# Mutations in an antibody Fv designed against the XerA core-binding domain

Target, the core-binding domain of the tyrosine recombinase XerA from *Pyrococcus furiosus*: TLRSEVLEEFATYLELEGKSKNTIRMYTYFLSKFLEEGYSPTARDALRFLAKLRAKGYSIRSINLVVQALKAYFKFEG

Starting Fv: VH: QVQLVQSGAEVKKPGASVKVSCKASGYNFIADYIHWVRQAPGQGLEWMGRILVYGGPTRYAPRLQDRVTMTRDTSTSTVYMELSSLRSEDTAVYYCAREDFLKKWGMDVWGQGTTVTVSS VL: DVVMTQSPLSLPVTLGQPASISCKSSQSFLDKSQLNKLNWFQQRPGQSPRRLIYKLSNRASGVPDRFSGSGSGTDFTLKISRVEAEDVGVYYCMQSLQLPDTFGQGTRLEIK

Folding the sequences together gives this model.
Amino acid sequence: TLRSEVLEEFATYLELEGKSKNTIRMYTYFLSKFLEEGYSPTARDALRFLAKLRAKGYSIRSINLVVQALKAYFKFEG
Amino acid sequence: QVQLVQSGAEVKKPGASVKVSCKASGYNFIADYIHWVRQAPGQGLEWMGRILVYGGPTRYAPRLQDRVTMTRDTSTSTVYMELSSLRSEDTAVYYCAREDFLKKWGMDVWGQGTTVTVSS
Amino acid sequence: DVVMTQSPLSLPVTLGQPASISCKSSQSFLDKSQLNKLNWFQQRPGQSPRRLIYKLSNRASGVPDRFSGSGSGTDFTLKISRVEAEDVGVYYCMQSLQLPDTFGQGTRLEIK
């Protein structure tokens, strides 16, 4: 699918950037959730996604990891 | 200098296969997509597919996916495109073009083209 | 498939006059990230295509500043402010928003 293709390419990008296997797994997991919601790589949609996660009770540490994942995704998308 | 050099012209009969090579020189192509684009006589450009040199994953245009195969040989800095079950409408100039996967500046370097003629 | 429709298909222009080429997409480009998937290529007679504009509006290296790209939504434009003899050729827009990548039909620019 289009989502599956984006995730595969993003994982490859992270690998070429030298990220660890754990980082790749975590970033692709959160990106998959972001894309399932239909969000685009914009600051507005990032904030919407983060607000949803906060409402679900995600810790501040987890939220910071998601921010890093989305920043990497936005850089990947250009 | 960065360049893509393709193999020479081919004449084939219907039902045959053709394999066109595209050699990258002047840089390390590991982080390239190599795209293939063809142009039938007097016609526009048709995207055929791409291969990412790192790892070798491919994506093909759906209309061609049953007949096209793209491979790479990193030891010779070469990518190959093979089109099988050739028909007269496959007569075209076949171009390879690179896109830096990390920078995403589009297809910035093109090969010189390979003319493939399919005739009985 | 995303269909890219160019107009005009034939564009005779007097030397020194401006030229404008339209490219319309069957799919809307919804944000900057998607707009970055719109590219333009030039193919001079007897030559391979060359990159002209990438990421909607960025001129490729060696492309004169008389070329510019713009657009949003489904409507994109390549402009040449003052056509020169070396500009003769066919111009293609291309989208990489969704696979397969697709080109417009081409616009043949000629000097009249």
């Amino acid at each position: 699918t289009l989502r599956s293709e984006v995730l595969e390419e993003f994982a490859t990008y992270l690998e070429l950037e030298g990220k660890s296997k754990n980082t790749i797994r975590m970033y692709t997991y959160f990106l998959s959730k972001f894309l399932e919601e239909g969000y685009s790589p914009t600051a507005r949609d990032a904030l919407r996604f983060l607000a949803k996660l906060r409402a679900k009770g995600y810790s501040i540490r987890s939220i910071n990891l998601v921010v890093q994942a989305l920043k990497a995704y936005f850089k990947f998308e250009g | 200098q960065v360049q893509l050099v393709q193999s020479g012209a081919e004449v084939k009969k219907p039902g045959a296969s053709v394999k066109v090579s595209c050699k990258a020189s002047g840089y390390n192509f590991i982080a390239d997509y190599i795209h293939w684009v063809r142009q039938a006589p007097g016609q526009g450009l048709e995207w055929m597919g791409r291969i990412l040199v790192y790892g070798g994953p491919t994506r093909y245009a759906p209309r061609l996916q049953d007949r096209v195969t793209m491979t790479r040989d990193t030891s010779t800095s070469t990518v190959y495109m093979e089109l099988s079950s050739l028909r007269s409408e496959d007569t075209a100039v076949y171009y390879c073009a690179r896109e830096d996967f990390l920078k995403k500046w589009g297809m910035d370097v093109w090969g010189q083209g390979t003319t493939v003629t399919v005739s009985s | 498939d995303v269909v890219m429709t160019q107009s005009p298909l034939s564009l005779p222009v007097t030397l020194g006059q401006p030229a404008s080429i339209s490219c319309k997409s069957s799919q809307s480009f919804l944000d900057k990230s998607q707009l970055n998937k719109l590219n333009w290529f030039q193919q001079r007679p007897g030559q391979s295509p060359r990159r002209l504009i990438y990421k909607l509006s960025n001129r490729a290296s060696g492309v004169p500043d008389r070329f510019s790209g713009s657009g949003s939504g489904t409507d994109f434009t390549l402009k040449i402010s003052r056509v020169e003899a070396e500009d003769v050729g066919v111009y293609y827009c291309m989208q990489s928003l969704q696979l397969p990548d697709t080109f417009g039909q081409g616009t043949r620019l000629e000097i009249k």

The site on XerA combined hydrophobic side chains (Tyr13, Leu16 and Phe76) and Thr12 with glutamates, including Glu5, Glu9, Glu15 and Glu77, all on helices. It extended to the loop residues Ser40 to Thr42 and Gly78. In the starting design, VH covered the stretch from Glu5 to Leu16 and reached Phe76, while VL met the loops, Glu77 and Glu5.

Numbering is sequential along each chain; antibody residues are marked VH or VL, and unmarked residues belong to XerA. All structures and outcomes were predicted computationally, and none was measured.

## Step 1: VH Leu52Tyr and VH Tyr54Arg

This pair of CDR-H2 mutations ranked lower than the starting design, which remained the current lead. VH Leu52 had rested against Thr12, while VH Tyr54 lay across Thr12, Glu15 and Leu16 and hydrogen-bonded to Glu15. The variant could not be placed reliably on the target, leaving it unclear whether the added bulk or the lost ring was responsible.

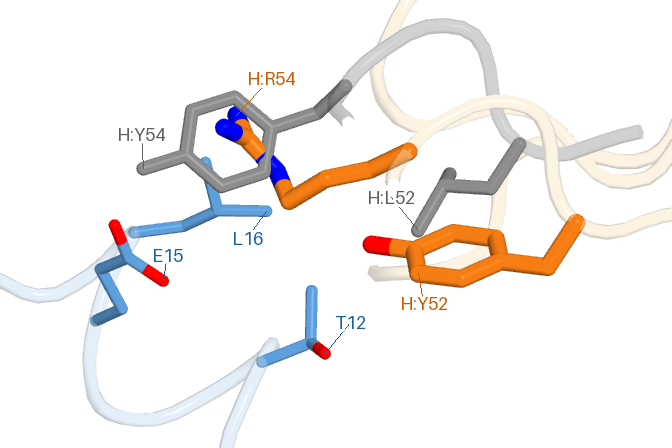
VH Leu52Tyr and VH Tyr54Arg beside Thr12, Glu15 and Leu16, with old side chains in gray, new ones in orange and target residues in blue. Here and below, any dashes link polar atoms that lie close in one sampled model; the description keeps to bonds found in a majority of the models.

## Step 2: VL Asp31Tyr

VL Asp31Tyr gave a better predicted binder and became the current lead. In CDR-L1, the aspartate had hydrogen-bonded to Ser40 and touched Thr42. Tyrosine gave up that bond but lay along Ser40, Pro41 and Thr42, and VL Ser33 gained contact with Glu77. A broad ring probably fitted this proline-containing loop better than a short, charged side chain.

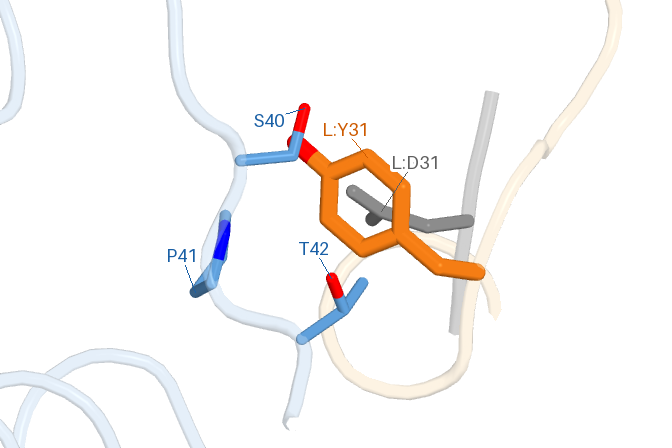
VL Asp31Tyr with target residues Ser40, Pro41 and Thr42.

## Step 3: VH Lys104Val, VL Tyr31Asn and VL Ser33Phe

By the model, this combination was far less likely to bind. It removed the CDR-H3 lysine that hydrogen-bonded to the Phe76 backbone, took away the ring along Ser40 to Thr42, and enlarged the residue beside Glu77. No dependable binding geometry emerged, and no single mutation could be blamed.

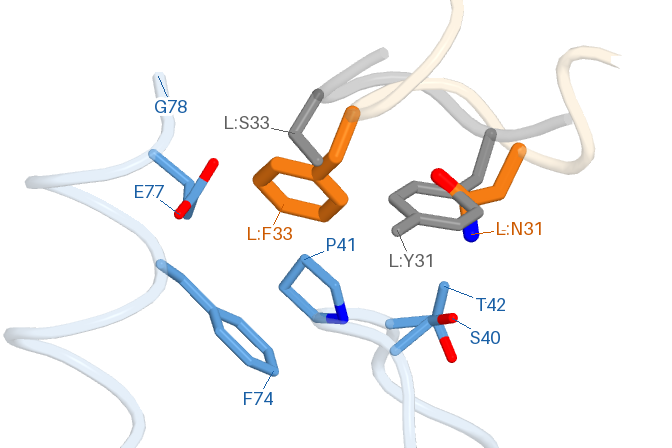
VL Tyr31Asn and VL Ser33Phe near target residues Ser40 to Thr42, Glu77 and Gly78.

## Step 4: VH Tyr33Asn, VH Tyr54Lys and VL Tyr31Val

Replacing these three tyrosines produced a much poorer predicted binder. VH Tyr33, in CDR-H1, had hydrogen-bonded to Glu9, VH Tyr54 had done the same to Glu15, and VL Tyr31 had covered the Ser40 loop. The variant's placement was uncertain, plausibly because separate parts of the interface lost support at once.

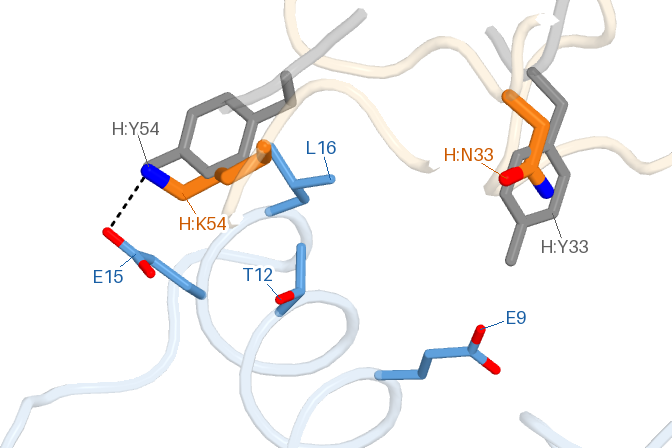
VH Tyr33Asn and VH Tyr54Lys with target residues Glu9, Thr12, Glu15 and Leu16.

## Step 5: VH Leu102Met and VL Ser33Gly

Together these mutations were expected to help, and both entered the current lead. In CDR-H3, methionine kept the leucine's contacts with Tyr13 and Leu16 and also reached Glu17. The glycine only grazed Glu77, and VH Lys104 lost its hydrogen bond to the Phe76 backbone. The reach of the flexible methionine may have outweighed those losses, although neither mutation was tested alone.

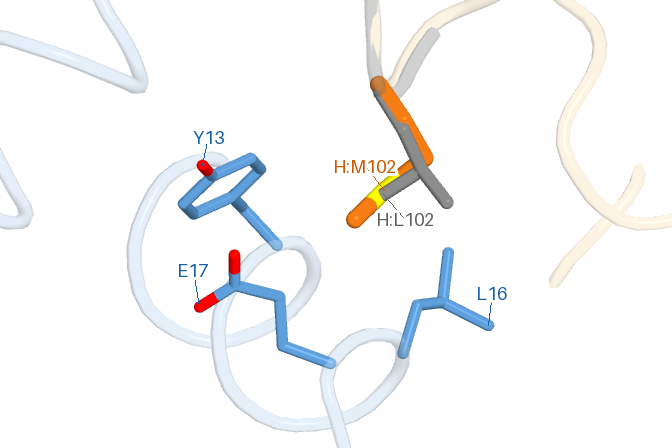
VH Leu102Met beside target residues Tyr13, Leu16 and Glu17.

## Step 6: VH Met102Tyr and VL Lys37Arg

This variant ranked far below the current lead. Tyrosine still met Tyr13 and Leu16 but not Glu17, while the CDR-L1 arginine, like the lysine before it, hardly engaged Glu77. VL Asn36 lost its hydrogen bond to the Gly78 backbone, and VH Arg59 gained a salt bridge with Glu8. A rigid ring may have fitted less well than methionine, but these modest shifts did not explain so large a drop.

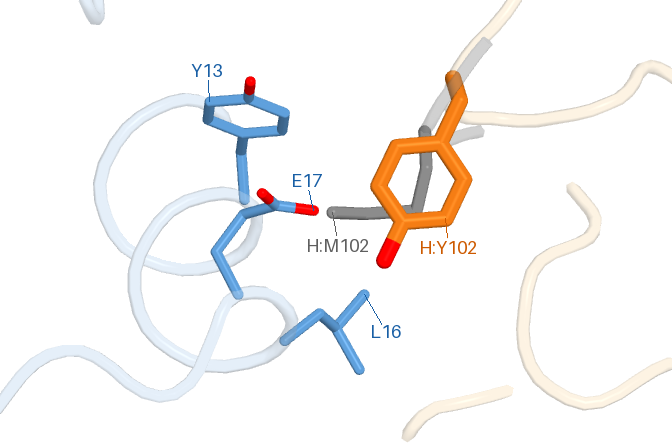
VH Met102Tyr beside target residues Tyr13, Leu16 and Glu17.

## Step 7: VL Tyr31Val and VL Gly33Glu

These two CDR-L1 mutations were expected to hurt. Where tyrosine had spanned Ser40 to Thr42, valine merely brushed Thr42, although the new glutamate made contact with Pro41. The lost aromatic surface was a plausible cause, as was the added negative charge near Glu77.

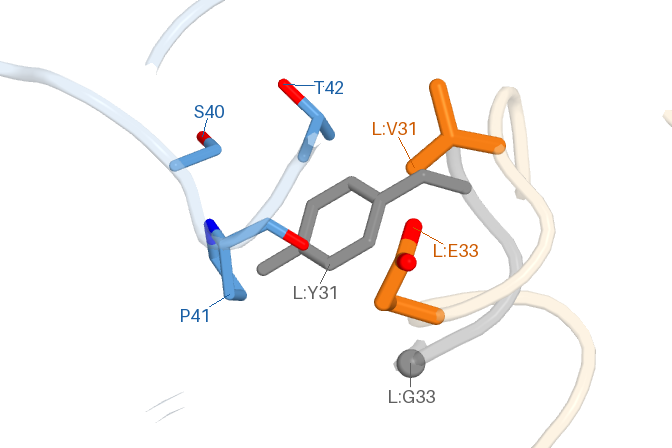
VL Tyr31Val and VL Gly33Glu with target residues Ser40, Pro41 and Thr42.

## Step 8: VH Ala31Val and VH Tyr54Asp

A far poorer predicted binder resulted from this pair. VH Ala31, in CDR-H1, had made only marginal contact with Leu16, whereas VH Tyr54 had been closely engaged. Aspartate removed that ring and would have faced the like charge of Glu15. Such repulsion remained conjecture, since the modelled complex was too uncertain to interpret.

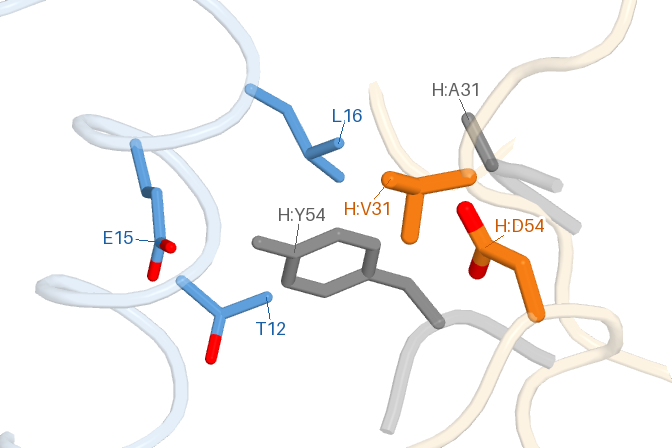
VH Ala31Val and VH Tyr54Asp, overlaid on the current lead's pose, with target residues Thr12, Glu15 and Leu16.

## Step 9: VH Arg50Gly, VH Tyr54Asn and VH Phe101Asn

The model rated this triple mutant much less likely to bind. VH Arg50, in CDR-H2, had formed a salt bridge with Glu9, and VH Phe101, in CDR-H3, had nestled among Glu9, Thr12, Tyr13, Leu16 and Phe76. With the ring of VH Tyr54 also gone, no convincing pose was found, perhaps because charge pairing and hydrophobic surface were removed together.

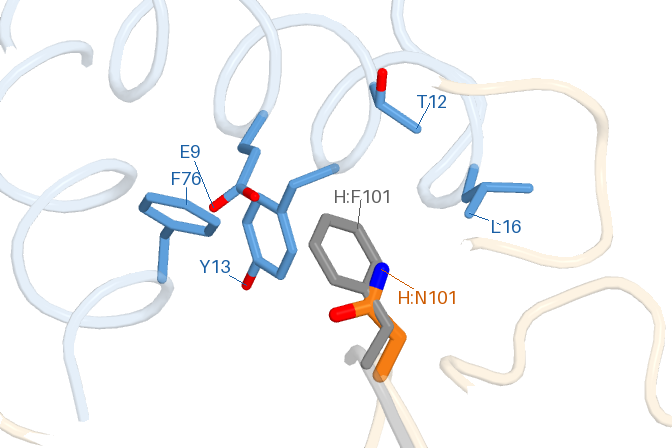
VH Phe101Asn, overlaid on the current lead's pose, among target residues Glu9, Thr12, Tyr13, Leu16 and Phe76.

## Step 10: VH Ala31Leu

On its own, VH Ala31Leu ranked lower than the current lead. Leucine settled against Leu16, which alanine had scarcely reached, and Glu8 gained a contact with VH Pro57 and a salt bridge with VH Arg59. These gains did not account for the outcome: a more extensive interface was not necessarily a better one.

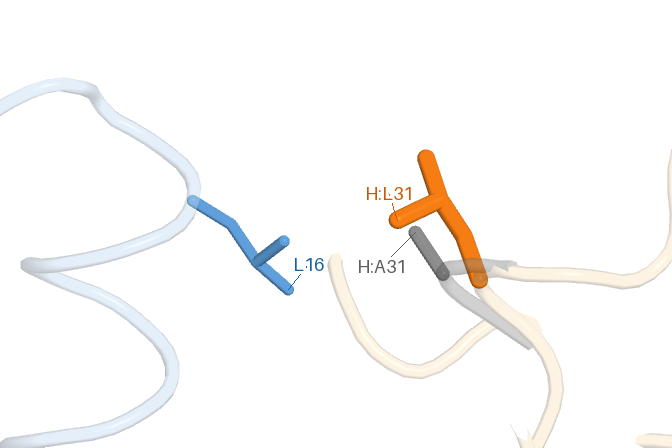
VH Ala31Leu next to target residue Leu16.

## Step 11: VH Arg59Lys, VH Lys104Arg and VL Gly33His

This set ranked higher and was carried forward as the current lead. VH Arg104 stayed against Phe76 and restored the hydrogen bond to its backbone, while VL His33 reached both Pro41 and Glu77. In CDR-H2, VH Lys59 kept contact with Glu5 but not the salt bridge. VH Met102 also lost Glu17, and VL Tyr31 lost Pro41. A closer fit around Phe76 and Glu77 may have compensated, though the individual contributions were not separated.

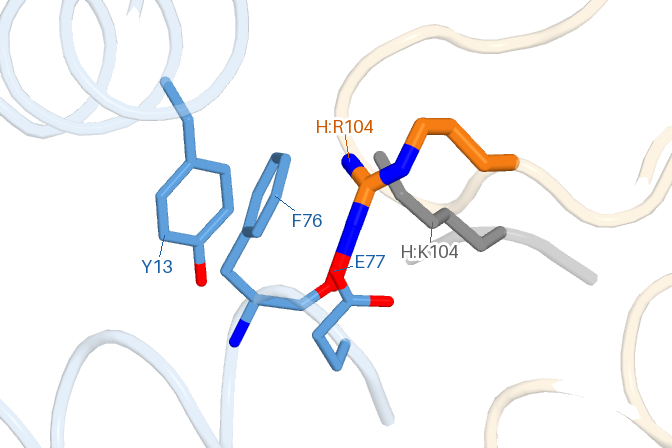
VH Lys104Arg with target residues Tyr13, Phe76 and Glu77.

## Step 12: VL Asn36Gly

VL Asn36Gly ranked about level with the current lead and was not adopted. This CDR-L1 asparagine, originally hydrogen-bonded to the Gly78 backbone, by now only skimmed Glu77 and Gly78. Glycine made no consistent contact, suggesting that the side chain had been contributing little.

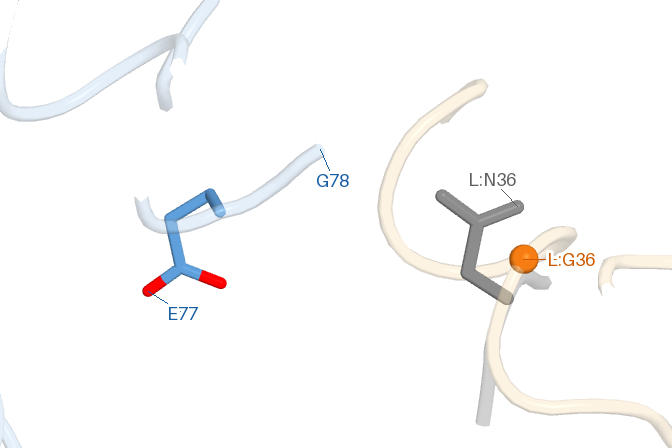
VL Asn36Gly near target residues Glu77 and Gly78.

## Step 13: VH Arg50His, VH Lys59Tyr and VL His33Asn

These mutations were expected to hurt severely. Neither new VH residue held a stable contact, so the salt bridge to Glu9 and the contact with Glu5 disappeared. VL Asn33 kept the histidine's partners and added a hydrogen bond to Glu77, and VH Phe101 regained Phe76. Removing two positive charges opposite an acidic helix probably outweighed those gains.

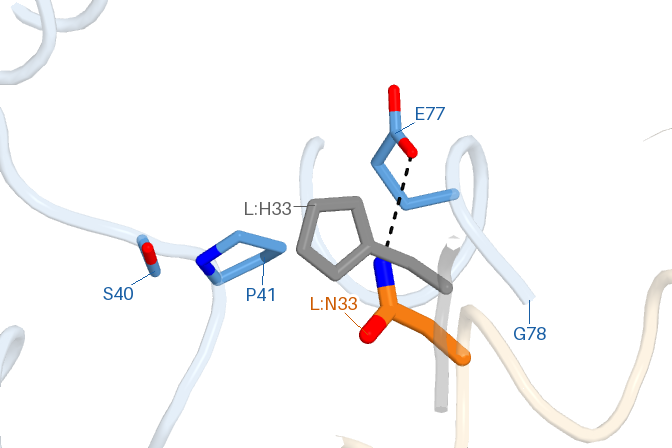
VL His33Asn with target residues Ser40, Pro41, Glu77 and Gly78.

## Step 14: VH Tyr33Lys, VH Phe101Lys and VH Arg104Pro

Binding was far less likely for this variant, by the model. The original side chains had supplied hydrogen bonds to Glu9 and the Phe76 backbone, plus a ring against Tyr13 and Leu16. Burying a lysine is costly, and proline could have distorted CDR-H3, but there was no trustworthy pose in which to check either idea.

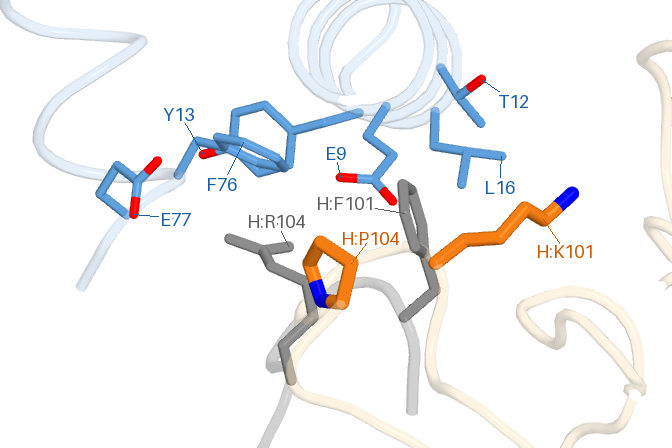
VH Phe101Lys and VH Arg104Pro with target residues including Glu9, Tyr13, Leu16 and Phe76.

## Step 15: VH Phe101Val

VH Phe101Val alone made a much poorer predicted binder. Valine retained Thr12, Tyr13 and Leu16 but fell short of Glu9. VH Tyr33 lost its hydrogen bond to Glu9, VH Tyr54 lost Thr12, and VH Lys59 lost Glu5. New salt bridges (VH Lys59 to Glu8, VH Arg104 to Glu9) and a contact between VH Leu52 and Thr12 did not compensate. The phenyl ring thus appeared to position the surrounding interface.

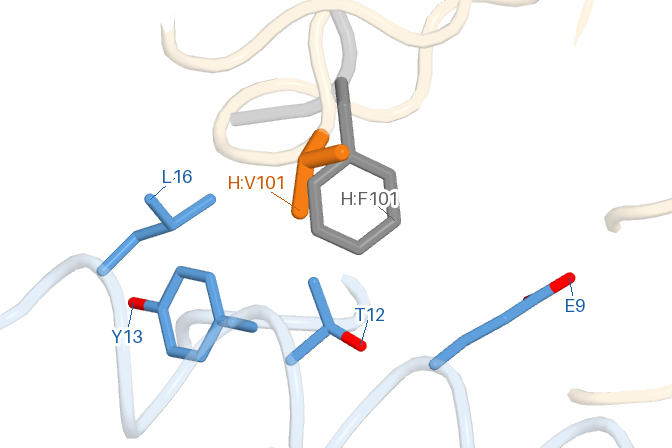
VH Phe101Val among target residues Glu9, Thr12, Tyr13 and Leu16.

## Step 16: VH Tyr54Val

With VH Tyr54Val, the design ranked lower. Valine lost the hydrogen bond to Glu15 and made only glancing contact with Thr12 and Leu16. Elsewhere, VH Phe101 gained Phe76 and VL His33 lost Glu77. Hydrophobic character alone seemed insufficient here without the reach and hydroxyl group of tyrosine.

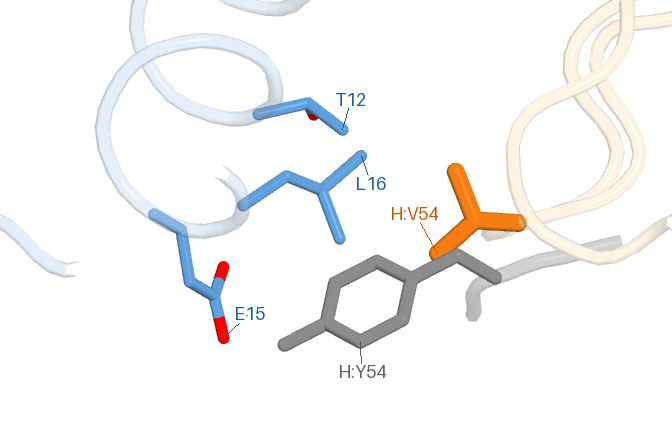
VH Tyr54Val beside target residues Thr12, Glu15 and Leu16.

## Step 17: VH Tyr54Lys and VH Phe101Leu

This double mutant fell far below the current lead in rank. Lysine kept Thr12 and formed a salt bridge with Glu15 but left Leu16. Leucine touched Thr12 and Phe76, giving up Glu9, Tyr13 and Leu16. VH Tyr33 gained packing against Glu9, and VH Arg104 paired with Glu9 and Glu77. Extra salt bridges apparently could not replace aromatic coverage of Tyr13 and Leu16.

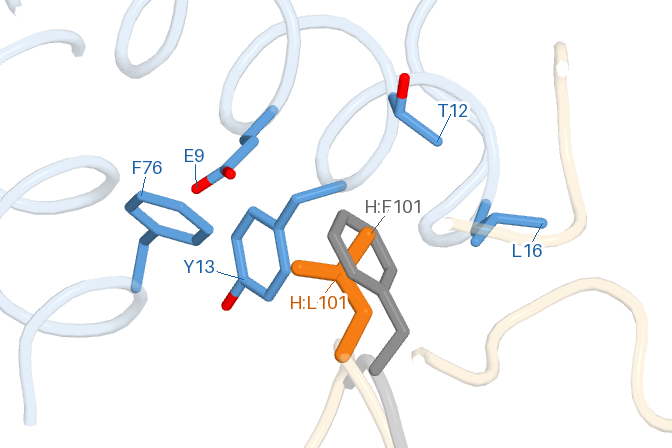
VH Phe101Leu among target residues Glu9, Thr12, Tyr13, Leu16 and Phe76.

## Step 18: VH Tyr33Trp, VH Tyr54Asn and VH Arg104Ile

This combination was expected to hurt greatly. It replaced the side chains that had hydrogen-bonded to Glu9, Glu15 and the Phe76 backbone. Tryptophan is bulkier than tyrosine, asparagine is shorter, and isoleucine has no side-chain donor, so each could have disrupted a bond. The variant's position on XerA was unresolved.

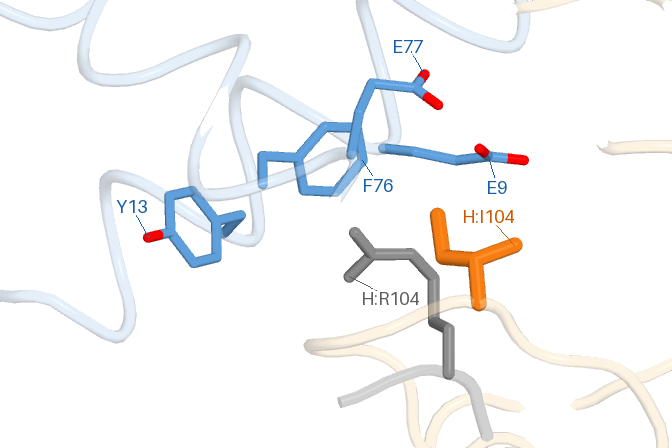
VH Arg104Ile with target residues Glu9, Tyr13, Phe76 and Glu77.

## The final design

The best design was the one from step 11: VH: QVQLVQSGAEVKKPGASVKVSCKASGYNFIADYIHWVRQAPGQGLEWMGRILVYGGPTKYAPRLQDRVTMTRDTSTSTVYMELSSLRSEDTAVYYCAREDFMKRWGMDVWGQGTTVTVSS VL: DVVMTQSPLSLPVTLGQPASISCKSSQSFLYKHQLNKLNWFQQRPGQSPRRLIYKLSNRASGVPDRFSGSGSGTDFTLKISRVEAEDVGVYYCMQSLQLPDTFGQGTRLEIK

It differed from the start by VH Arg59Lys, VH Leu102Met, VH Lys104Arg, VL Asp31Tyr and VL Ser33His. It ranked far higher than the starting design, and its interface was predicted with moderate confidence.

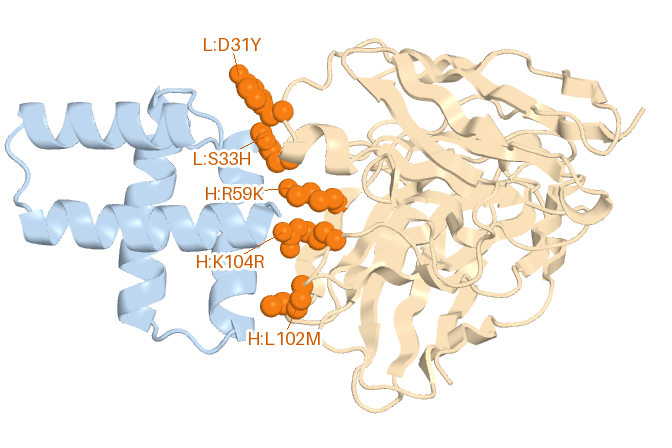
The final complex, with XerA in pale blue, the Fv in pale orange and side chains that differ from the start as orange spheres.

## What the target wants from a binder

The predictions favored aromatic side chains at three positions, each supported by a single-mutation comparison: VH Phe101 against Glu9, Thr12, Tyr13 and Leu16; VH Tyr54 across Thr12 and Leu16, with a hydrogen bond to Glu15; and VL Tyr31 on the Ser40 loop.

Evidence for the surrounding positions came only from combined mutations. There the predictions favored a hydrogen-bond donor and a positive charge facing Glu9 (VH Tyr33 and VH Arg50), a basic residue near Glu5 (VH Lys59), and a flexible hydrophobic chain on Tyr13 and Leu16 (VH Met102). A long donor reaching the Phe76 backbone (VH Arg104) and a ring meeting Pro41 and Glu77 (VL His33) completed the interface, while the VL Asn36 side chain appeared dispensable.

The predictions argued against replacing the three aromatic residues with smaller or charged ones, enlarging VH Ala31, or removing the positive charges of VH Arg50 and VH Lys59 together. Although the site was acidic, salt bridges gained at the expense of aromatic packing accompanied poorer predicted binding.